# Mutating a minibinder against an archease domain-containing protein

The target is an archease domain-containing protein from Planctomycetota.

Target sequence: MAPGFEFFDHTADLGIRVFALDRWALVPAAVEALYAAIGELVPGRDGEAAGFTFVGTAAASLLRDFMAELLVAFETRAIMLTDVSVRVFEDDRLEVGGSFRPVDHDRSVLLREVKAITYHELSLEKTGAGWEARIIIDI

Starting binder sequence: MIIYTNIRTPDSIIRIIRIEDGGDTYYLVFEGPRDSRDDSDFREDLLRQFRENPEVLRRFRRLLQ

Folding the sequences together gives this model.
Amino acid sequence: MAPGFEFFDHTADLGIRVFALDRWALVPAAVEALYAAIGELVPGRDGEAAGFTFVGTAAASLLRDFMAELLVAFETRAIMLTDVSVRVFEDDRLEVGGSFRPVDHDRSVLLREVKAITYHELSLEKTGAGWEARIIIDI
Amino acid sequence: MIIYTNIRTPDSIIRIIRIEDGGDTYYLVFEGPRDSRDDSDFREDLLRQFRENPEVLRRFRRLLQ
Repeated sequence: MAPGFEFFDHTADLGIRVFALDRWALVPAAVEALYAAIGELVPGRDGEAAGFTFVGTAAASLLRDFMAELLVAFETRAIMLTDVSVRVFEDDRLEVGGSFRPVDHDRSVLLREVKAITYHELSLEKTGAGWEARIIIDI
Repeated sequence: MIIYTNIRTPDSIIRIIRIEDGGDTYYLVFEGPRDSRDDSDFREDLLRQFRENPEVLRRFRRLLQ
């Protein structure tokens, strides 16, 4: 099963289901899902190396916290993460690298205002086919 | 290079943004309650710190040009 995501309805909010064969592969798929929820975003050509280290107690919360950091970066600086690589994804630690790039607003289309990445019904579980995470975002 | 660190301790959540530019290193540090579940406070504090530290904002923008 190739990594991917799908949206599902959740009352007035939007659900994201992320899936992959490996746990670490949930991370790039979640990044793609976040930006797809916001719109059809085109990154600019120039990028700056970015790194992320998250320490906590639950893998689902680490993934949510990472997505929330990307949302804040988008909202405050109009930047997006590309070239995502995962060094560590364990129950208590997430390490990710990538390239922050300006969003090309002339070529991008905004579809939704994503207001928050919530903790509501947050899950990350091993499945028979691999791994799955479910994240509810406030739109 | 821009490095984000987010640590949930028993007492607090600590968020650090480290900005490395031309051999210089700058830090933005945020500490909140352990059970903080509202990223809007972090977002507003980040914007405030940029306003109060225009050199840090200028370095951040320069890296992303």

All structures, and every shift in binding described here, are computed predictions that no experiment has checked.

## The binder's helices and second strand

The first design mutates the binder with Leu47Arg, in its first helix, where the leucine rests against target Thr76. Relative to the starting binder, the initial incumbent, the modelled interface deteriorates sharply. No reliable binding arrangement emerges. A long, charged side chain probably suits this small packing site poorly, particularly with the target's Arg77 next in sequence.

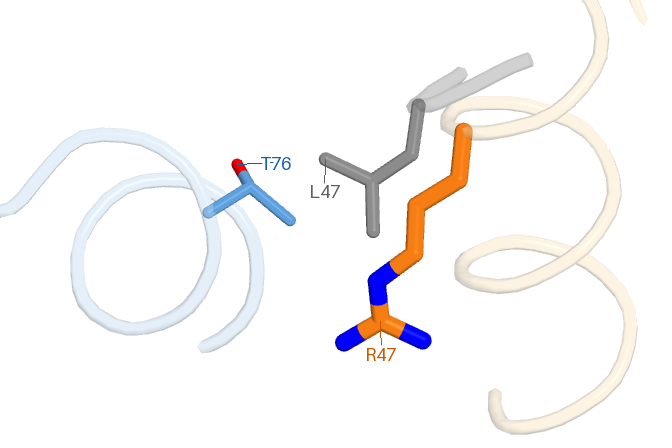
Leu47Arg beside target Thr76, with the old side chain in gray, the new one in orange and target residues in blue. Here and below, any dashes link polar atoms that lie close in one sampled model; the text counts only contacts that most of the models share.

The next design pairs Arg15Tyr with Leu64Ala. Arg15, on the binder's second strand, forms a salt bridge with target Glu69 but also lies near the like-charged Arg64. Leu64, in the second helix, packs against target Ile79 and Phe100. Again the modelled interface deteriorates severely, and the binder cannot be placed with confidence. Losing the salt bridge or shrinking a hydrophobic contact could each be responsible.

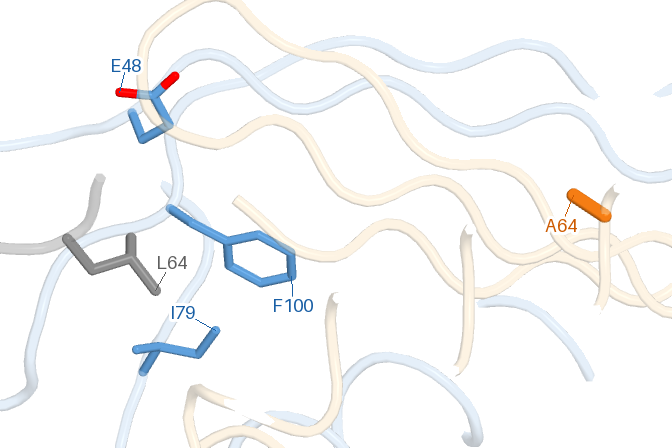
Leu64Ala, overlaid on the earlier design's pose, with target Glu48, Ile79 and Phe100.

## The strand pairing and its surroundings

Tyr4Ile and Asn6Val both alter the binder's first strand, whose backbone pairs with a target strand. Tyr4 hydrogen-bonds through its backbone to target Gly51 and Thr53 and packs on Phe52, Glu69 and Phe100. Asn6 bonds likewise to target Thr53 and Val55 and touches Phe54. The modelled interface improves, and this design becomes the incumbent. The backbone bonds survive, Ile4 keeps the contacts with both phenylalanines, Val6 adds one with Glu69, and binder Ile2 now reaches target Phe100. Beta-branched, nonpolar residues favor strand geometry and plausibly suit this aromatic surface, although the credit cannot be divided between them.

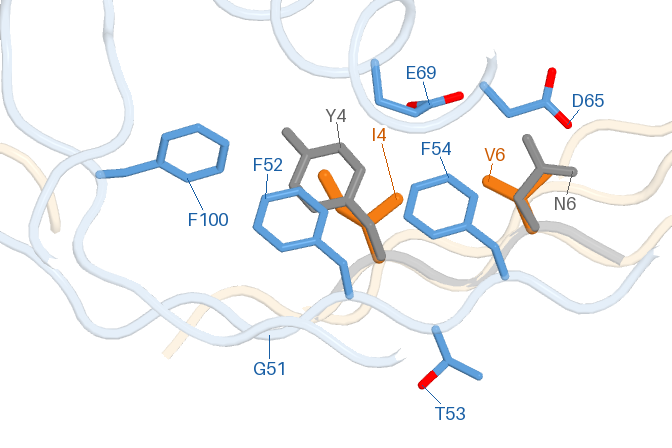
Tyr4Ile and Asn6Val with target Gly51, Phe52, Thr53, Phe54, Asp65, Glu69 and Phe100.

Further along the same strand, Ile7Asp replaces a side chain that leans on target Val55. The modelled interface is essentially unchanged, so the incumbent stays. The aspartate only grazes Val55, which suggests that this hydrophobic contact contributes little.

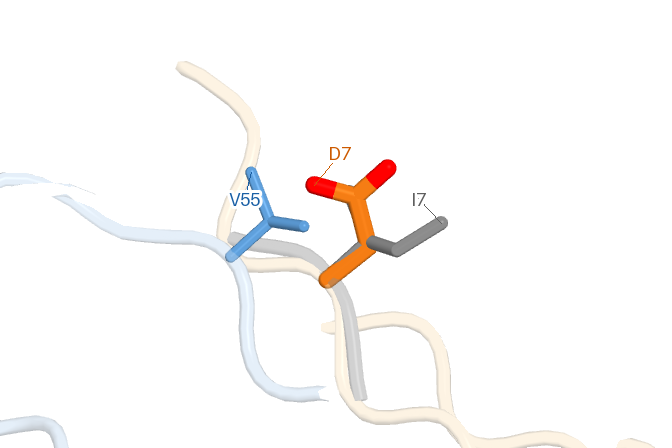
Ile7Asp next to target Val55.

Arg15Ile, at the residue that bridges to target Glu69, is then combined with Phe60Asn in the second helix, where the ring lies against target Arg77 and Ile79. A large deterioration of the modelled interface follows, with no dependable pose. Asparagine offers little of the ring's nonpolar surface, and isoleucine cannot form a salt bridge. Both designs lacking Arg15 fare badly, but each also removes a hydrophobic contact, so the arginine's own importance remains uncertain.

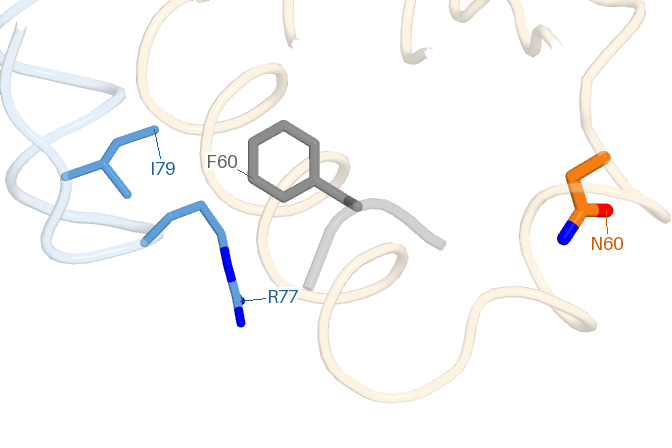
Phe60Asn, superimposed on the earlier design's pose, with target Arg77 and Ile79.

Ile3Thr changes a first-strand residue that has only marginal contact with target Gly51. Here the modelled interface improves, and the mutation is carried forward. The threonine is just as peripheral, while binder Met1 gains a contact with target Ala50. Threonine may preserve the strand's beta-branched character while exposing less hydrophobic surface, but the contacts offer little explanation.

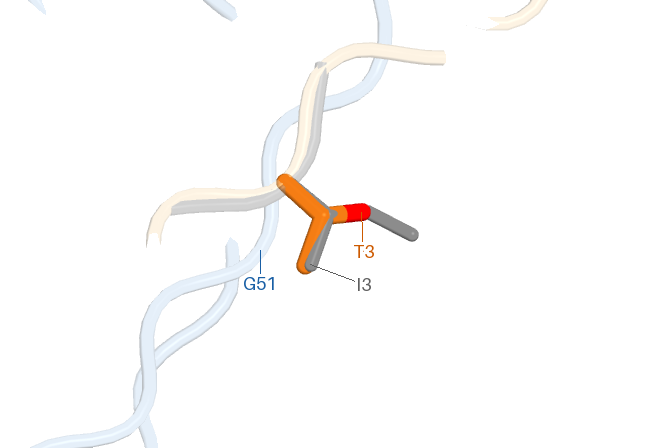
Ile3Thr near target Gly51.

Three mutations come together in the following design: Ile4Gln, Val6Trp and Arg37Glu. In the incumbent, Ile4 packs on target Phe52, Glu69 and Phe100, Val6 on Phe54 and Glu69, and the loop residue Arg37 on Tyr119. The modelled interface deteriorates drastically. With no trustworthy pose, the cause can only be inferred: glutamine brings a polar group to an aromatic patch, tryptophan may crowd the paired strands, and glutamate reverses the loop residue's charge.

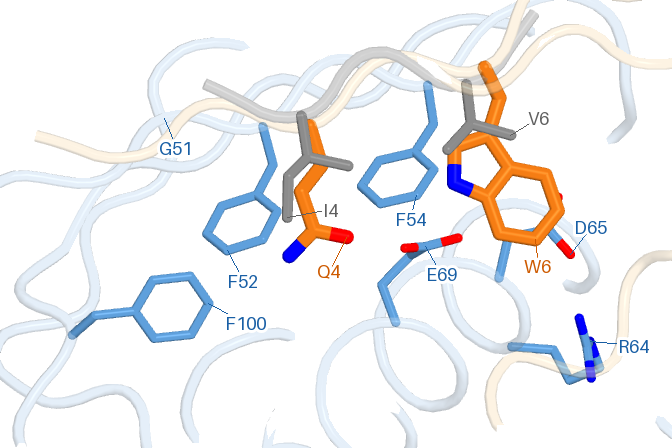
Ile4Gln and Val6Trp, laid over the earlier design's pose, with target Gly51, Phe52, Phe54, Arg64, Asp65, Glu69 and Phe100.

Thr3Leu and Val6Phe enlarge two strand residues, the first skimming target Gly51 and the second packed against Phe54 and Glu69. The result is a steep deterioration of the modelled interface. Leu3 now packs on Gly51, and Phe6 keeps its backbone bonds while extending to target Asp65. However, binder Met1 loses target Ala50, and binder Arg8 gives up packing on target Gly56 and Thr57 while gaining it on Tyr119. The bulkier pair, neither of them beta-branched, may disturb how the strand's ends sit. Both designs with an aromatic residue at position 6 do poorly, though neither isolates it.

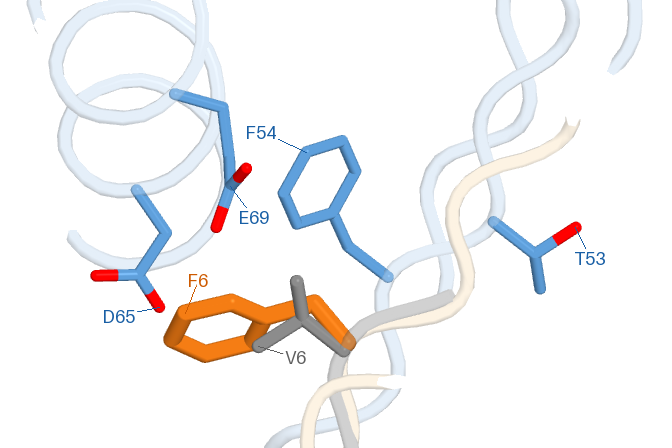
Val6Phe with target Thr53, Phe54, Asp65 and Glu69.

Ile2Lys alters a residue that packs on target Glu48 and Phe100 and makes backbone bonds to Ala49 and Gly51. This single mutation makes the modelled interface deteriorate greatly, leaving the binder's position unresolved. Although lysine could in principle pair with Glu48, the site seems to need nonpolar packing more than a complementary charge.

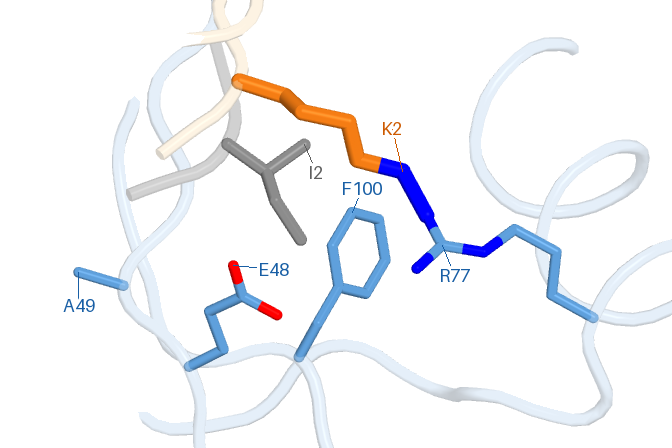
Ile2Lys among target Glu48, Ala49, Arg77 and Phe100.

At the strand's other end, Arg8Thr replaces a residue with many partners. Arg8 forms a salt bridge with target Asp65, a hydrogen bond to Tyr119 and a backbone bond to Val55, and it packs on Gly56 and Thr57, all despite lying near target Arg64. The modelled interface deteriorates by a wide margin. Threonine retains only the backbone bond. Binder Met1, Ile7 and Arg34 also lose their contacts with target Ala50, Val55 and Gly56, respectively. The arginine's reach and charge appear to anchor the strand, outweighing any repulsion from Arg64.

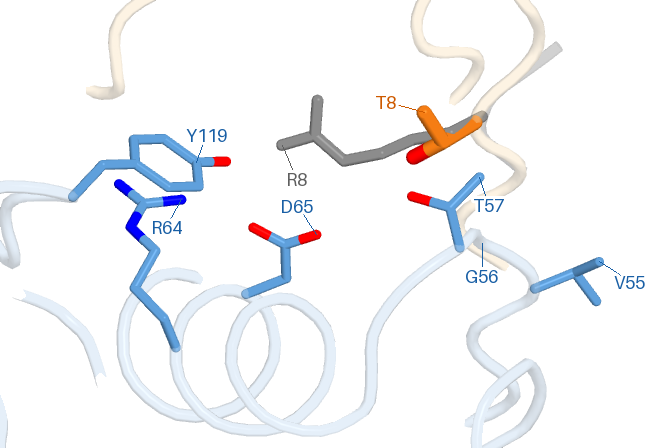
Arg8Thr with target Val55, Gly56, Thr57, Arg64, Asp65 and Tyr119.

## The third strand and the interface margins

Glu31Thr lies on the binder's third strand, where the glutamate makes no persistent contact with the target. The modelled interface improves, giving a new incumbent. Thr31 makes no lasting contact either, so contacts do not explain the gain. Threonine's preference for strands might steady the binder's own sheet.

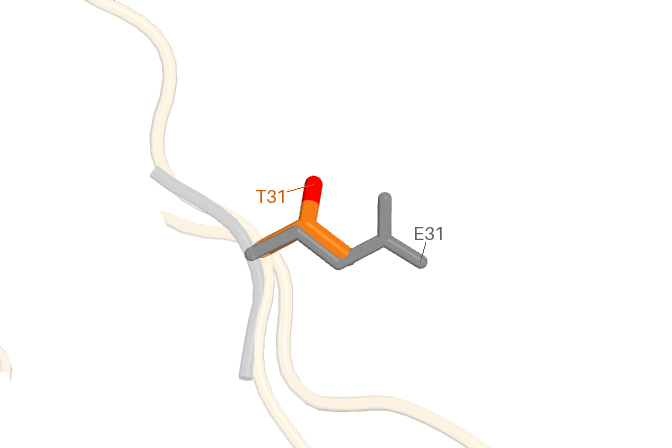
Glu31Thr, with no target residue near enough to be drawn.

The next design combines Ile7Thr, Gly32Gln and Arg61Glu. Ile7 touches target Val55, Gly32 sits on the third strand without a steady target partner, and Arg61, in the second helix, lies close to the like-charged target Arg77. With these mutations the modelled interface improves, and all three enter the incumbent. Thr7 still packs on Val55, Gln32 has no stable target contact, and Glu61 forms a salt bridge with Arg77. Binder Ile4 and Phe42 no longer pack on target Glu69. Turning repulsion into attraction at Arg77 is a plausible explanation, but no design tests that change alone.

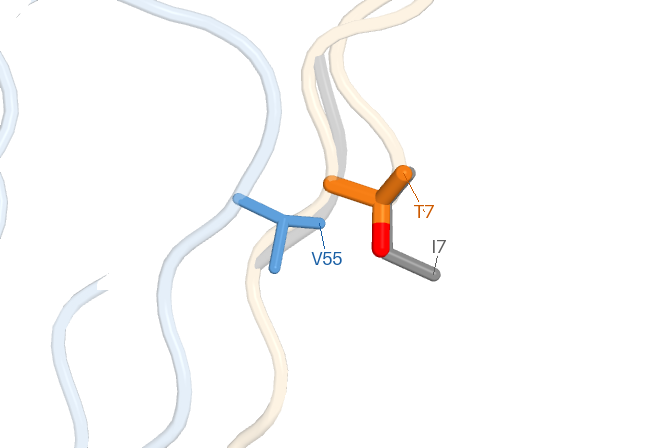
Ile7Thr against target Val55.

## The first helix and nearby contacts

Leu46Phe enlarges a first-helix residue that packs on target Thr76. The modelled interface deteriorates. The ring touches both Thr76 and Arg77, and binder Arg15 gains packing on target Glu69, but binder Arg43 stops packing on target Val72 and Glu75. The larger side chain may shift the two helices against each other.

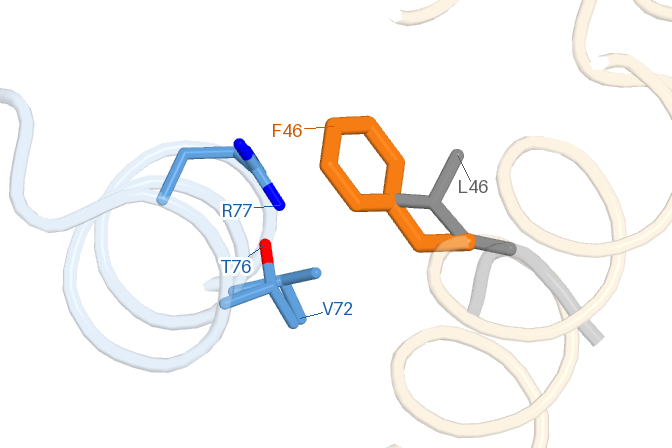
Leu46Phe with target Val72, Thr76 and Arg77.

Arg43Ala truncates a residue of the same helix that lies across target Val72, Glu75 and Thr76 and forms a salt bridge with Glu75. The modelled interface holds about level, and the incumbent is retained. Alanine touches only Val72, and binder Leu46 loses its contact with target Thr76. The salt bridge appears dispensable, perhaps because water competes for the charged groups. Its neutral loss also suggests that reduced Arg43 packing does not, by itself, explain the Leu46Phe result.

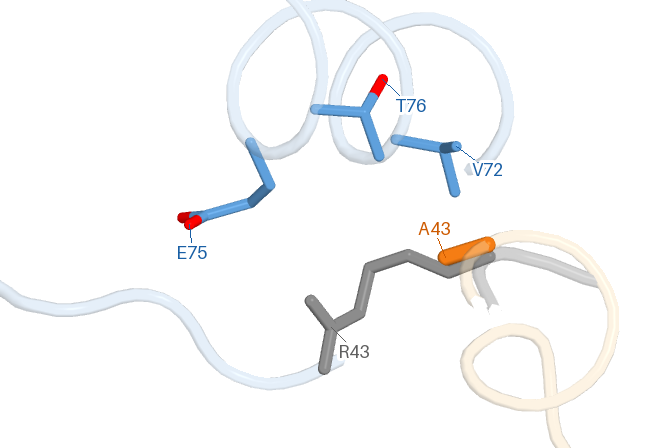
Arg43Ala with target Val72, Glu75 and Thr76.

Arg37Gln and Asp39Ser remove two charges, one from the loop residue resting on target Tyr119 and one from the first-helix residue that bridges to target Arg64. Together they cause the modelled interface to deteriorate. Gln37 still packs on Tyr119, whereas Ser39 only brushes target Arg64, Ala68 and Val72. Binder Arg15 gains packing on target Glu69, and binder Arg43 loses it on Val72. The missing salt bridge is a likely cause, although a role for Arg37 cannot be excluded.

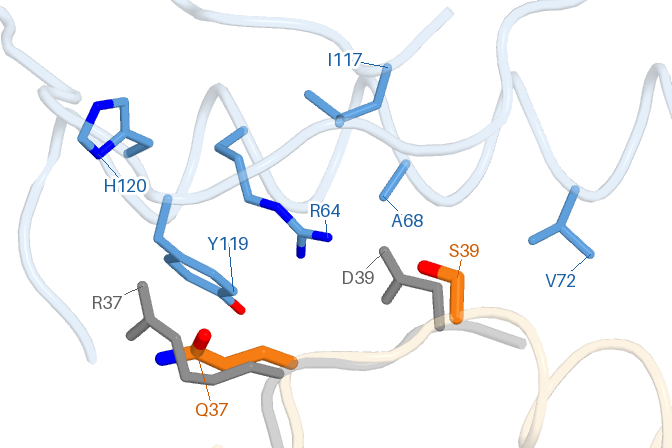
Asp39Ser and Arg37Gln with target Arg64, Ala68, Val72, Ile117, Tyr119 and His120.

Val6Ile slightly enlarges the strand residue against target Phe54 and Glu69, while Leu47Ser shortens the helix residue against target Thr76. The modelled interface deteriorates in this design. Ile6 reproduces the valine's contacts, but Ser47 makes no stable contact, and binder Leu46 also loses Thr76. This points toward position 47, consistent with the earlier Leu47Arg result, though the isoleucine may contribute.

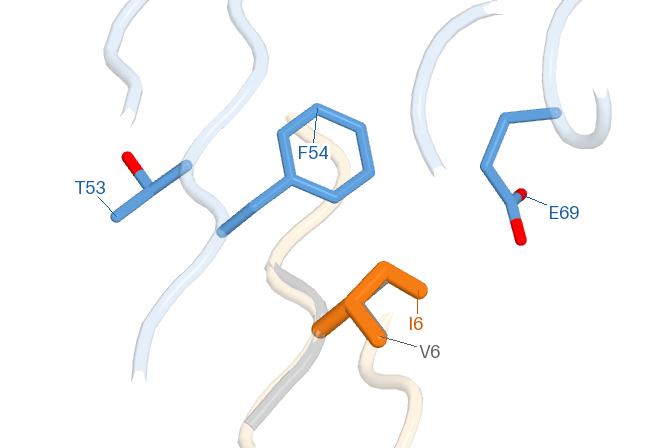
Val6Ile with target Thr53, Phe54 and Glu69.

## The resulting complex

The best design carries Ile3Thr, Tyr4Ile, Asn6Val, Ile7Thr, Glu31Thr, Gly32Gln and Arg61Glu. Its modelled interface is greatly improved over that of the starting binder and is predicted with confidence.

Final binder sequence: MITITVTRTPDSIIRIIRIEDGGDTYYLVFTQPRDSRDDSDFREDLLRQFRENPEVLRRFERLLQ

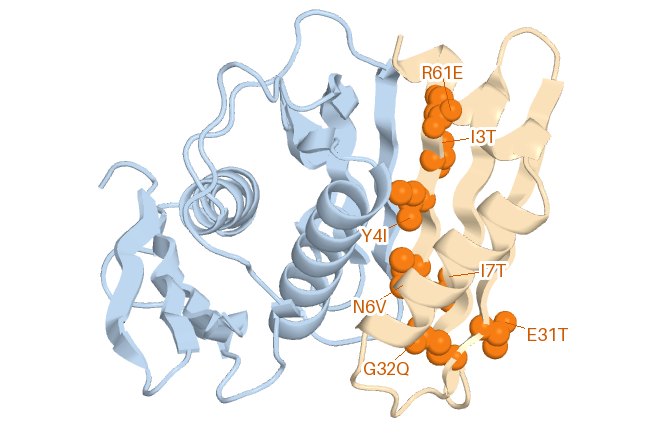
The whole final complex, with the target in pale blue, the binder in pale orange and side chains that differ from the start as orange spheres.

## What the target wants from a binder

The predictions favor a binder strand that pairs with the target backbone from Ala49 to Val55. Binder positions 2, 4 and 6 do well with compact, branched, nonpolar side chains against target Phe100, Phe52 and Phe54. Arginine at position 8 anchors the strand's end through target Asp65 and Tyr119. Positions 3 and 7 accept polar residues, and threonine is favored at position 3 and, away from the target, at position 31.

Along the binder's helices, the models prefer leucines at 46 and 47 against target Thr76. Evidence from combined mutations also supports keeping Phe60 and Leu64 against target Ile79, and pairing binder Arg15, Asp39 and Glu61 with target Glu69, Arg64 and Arg77, respectively. The salt bridge to target Glu75 appears optional.

The predictions argue against lysine at position 2, a short side chain at 8, phenylalanine at 46 and arginine at 47. Less certainly, they disfavor aromatic bulk at position 6 and polar replacements at 4, 47 and 60.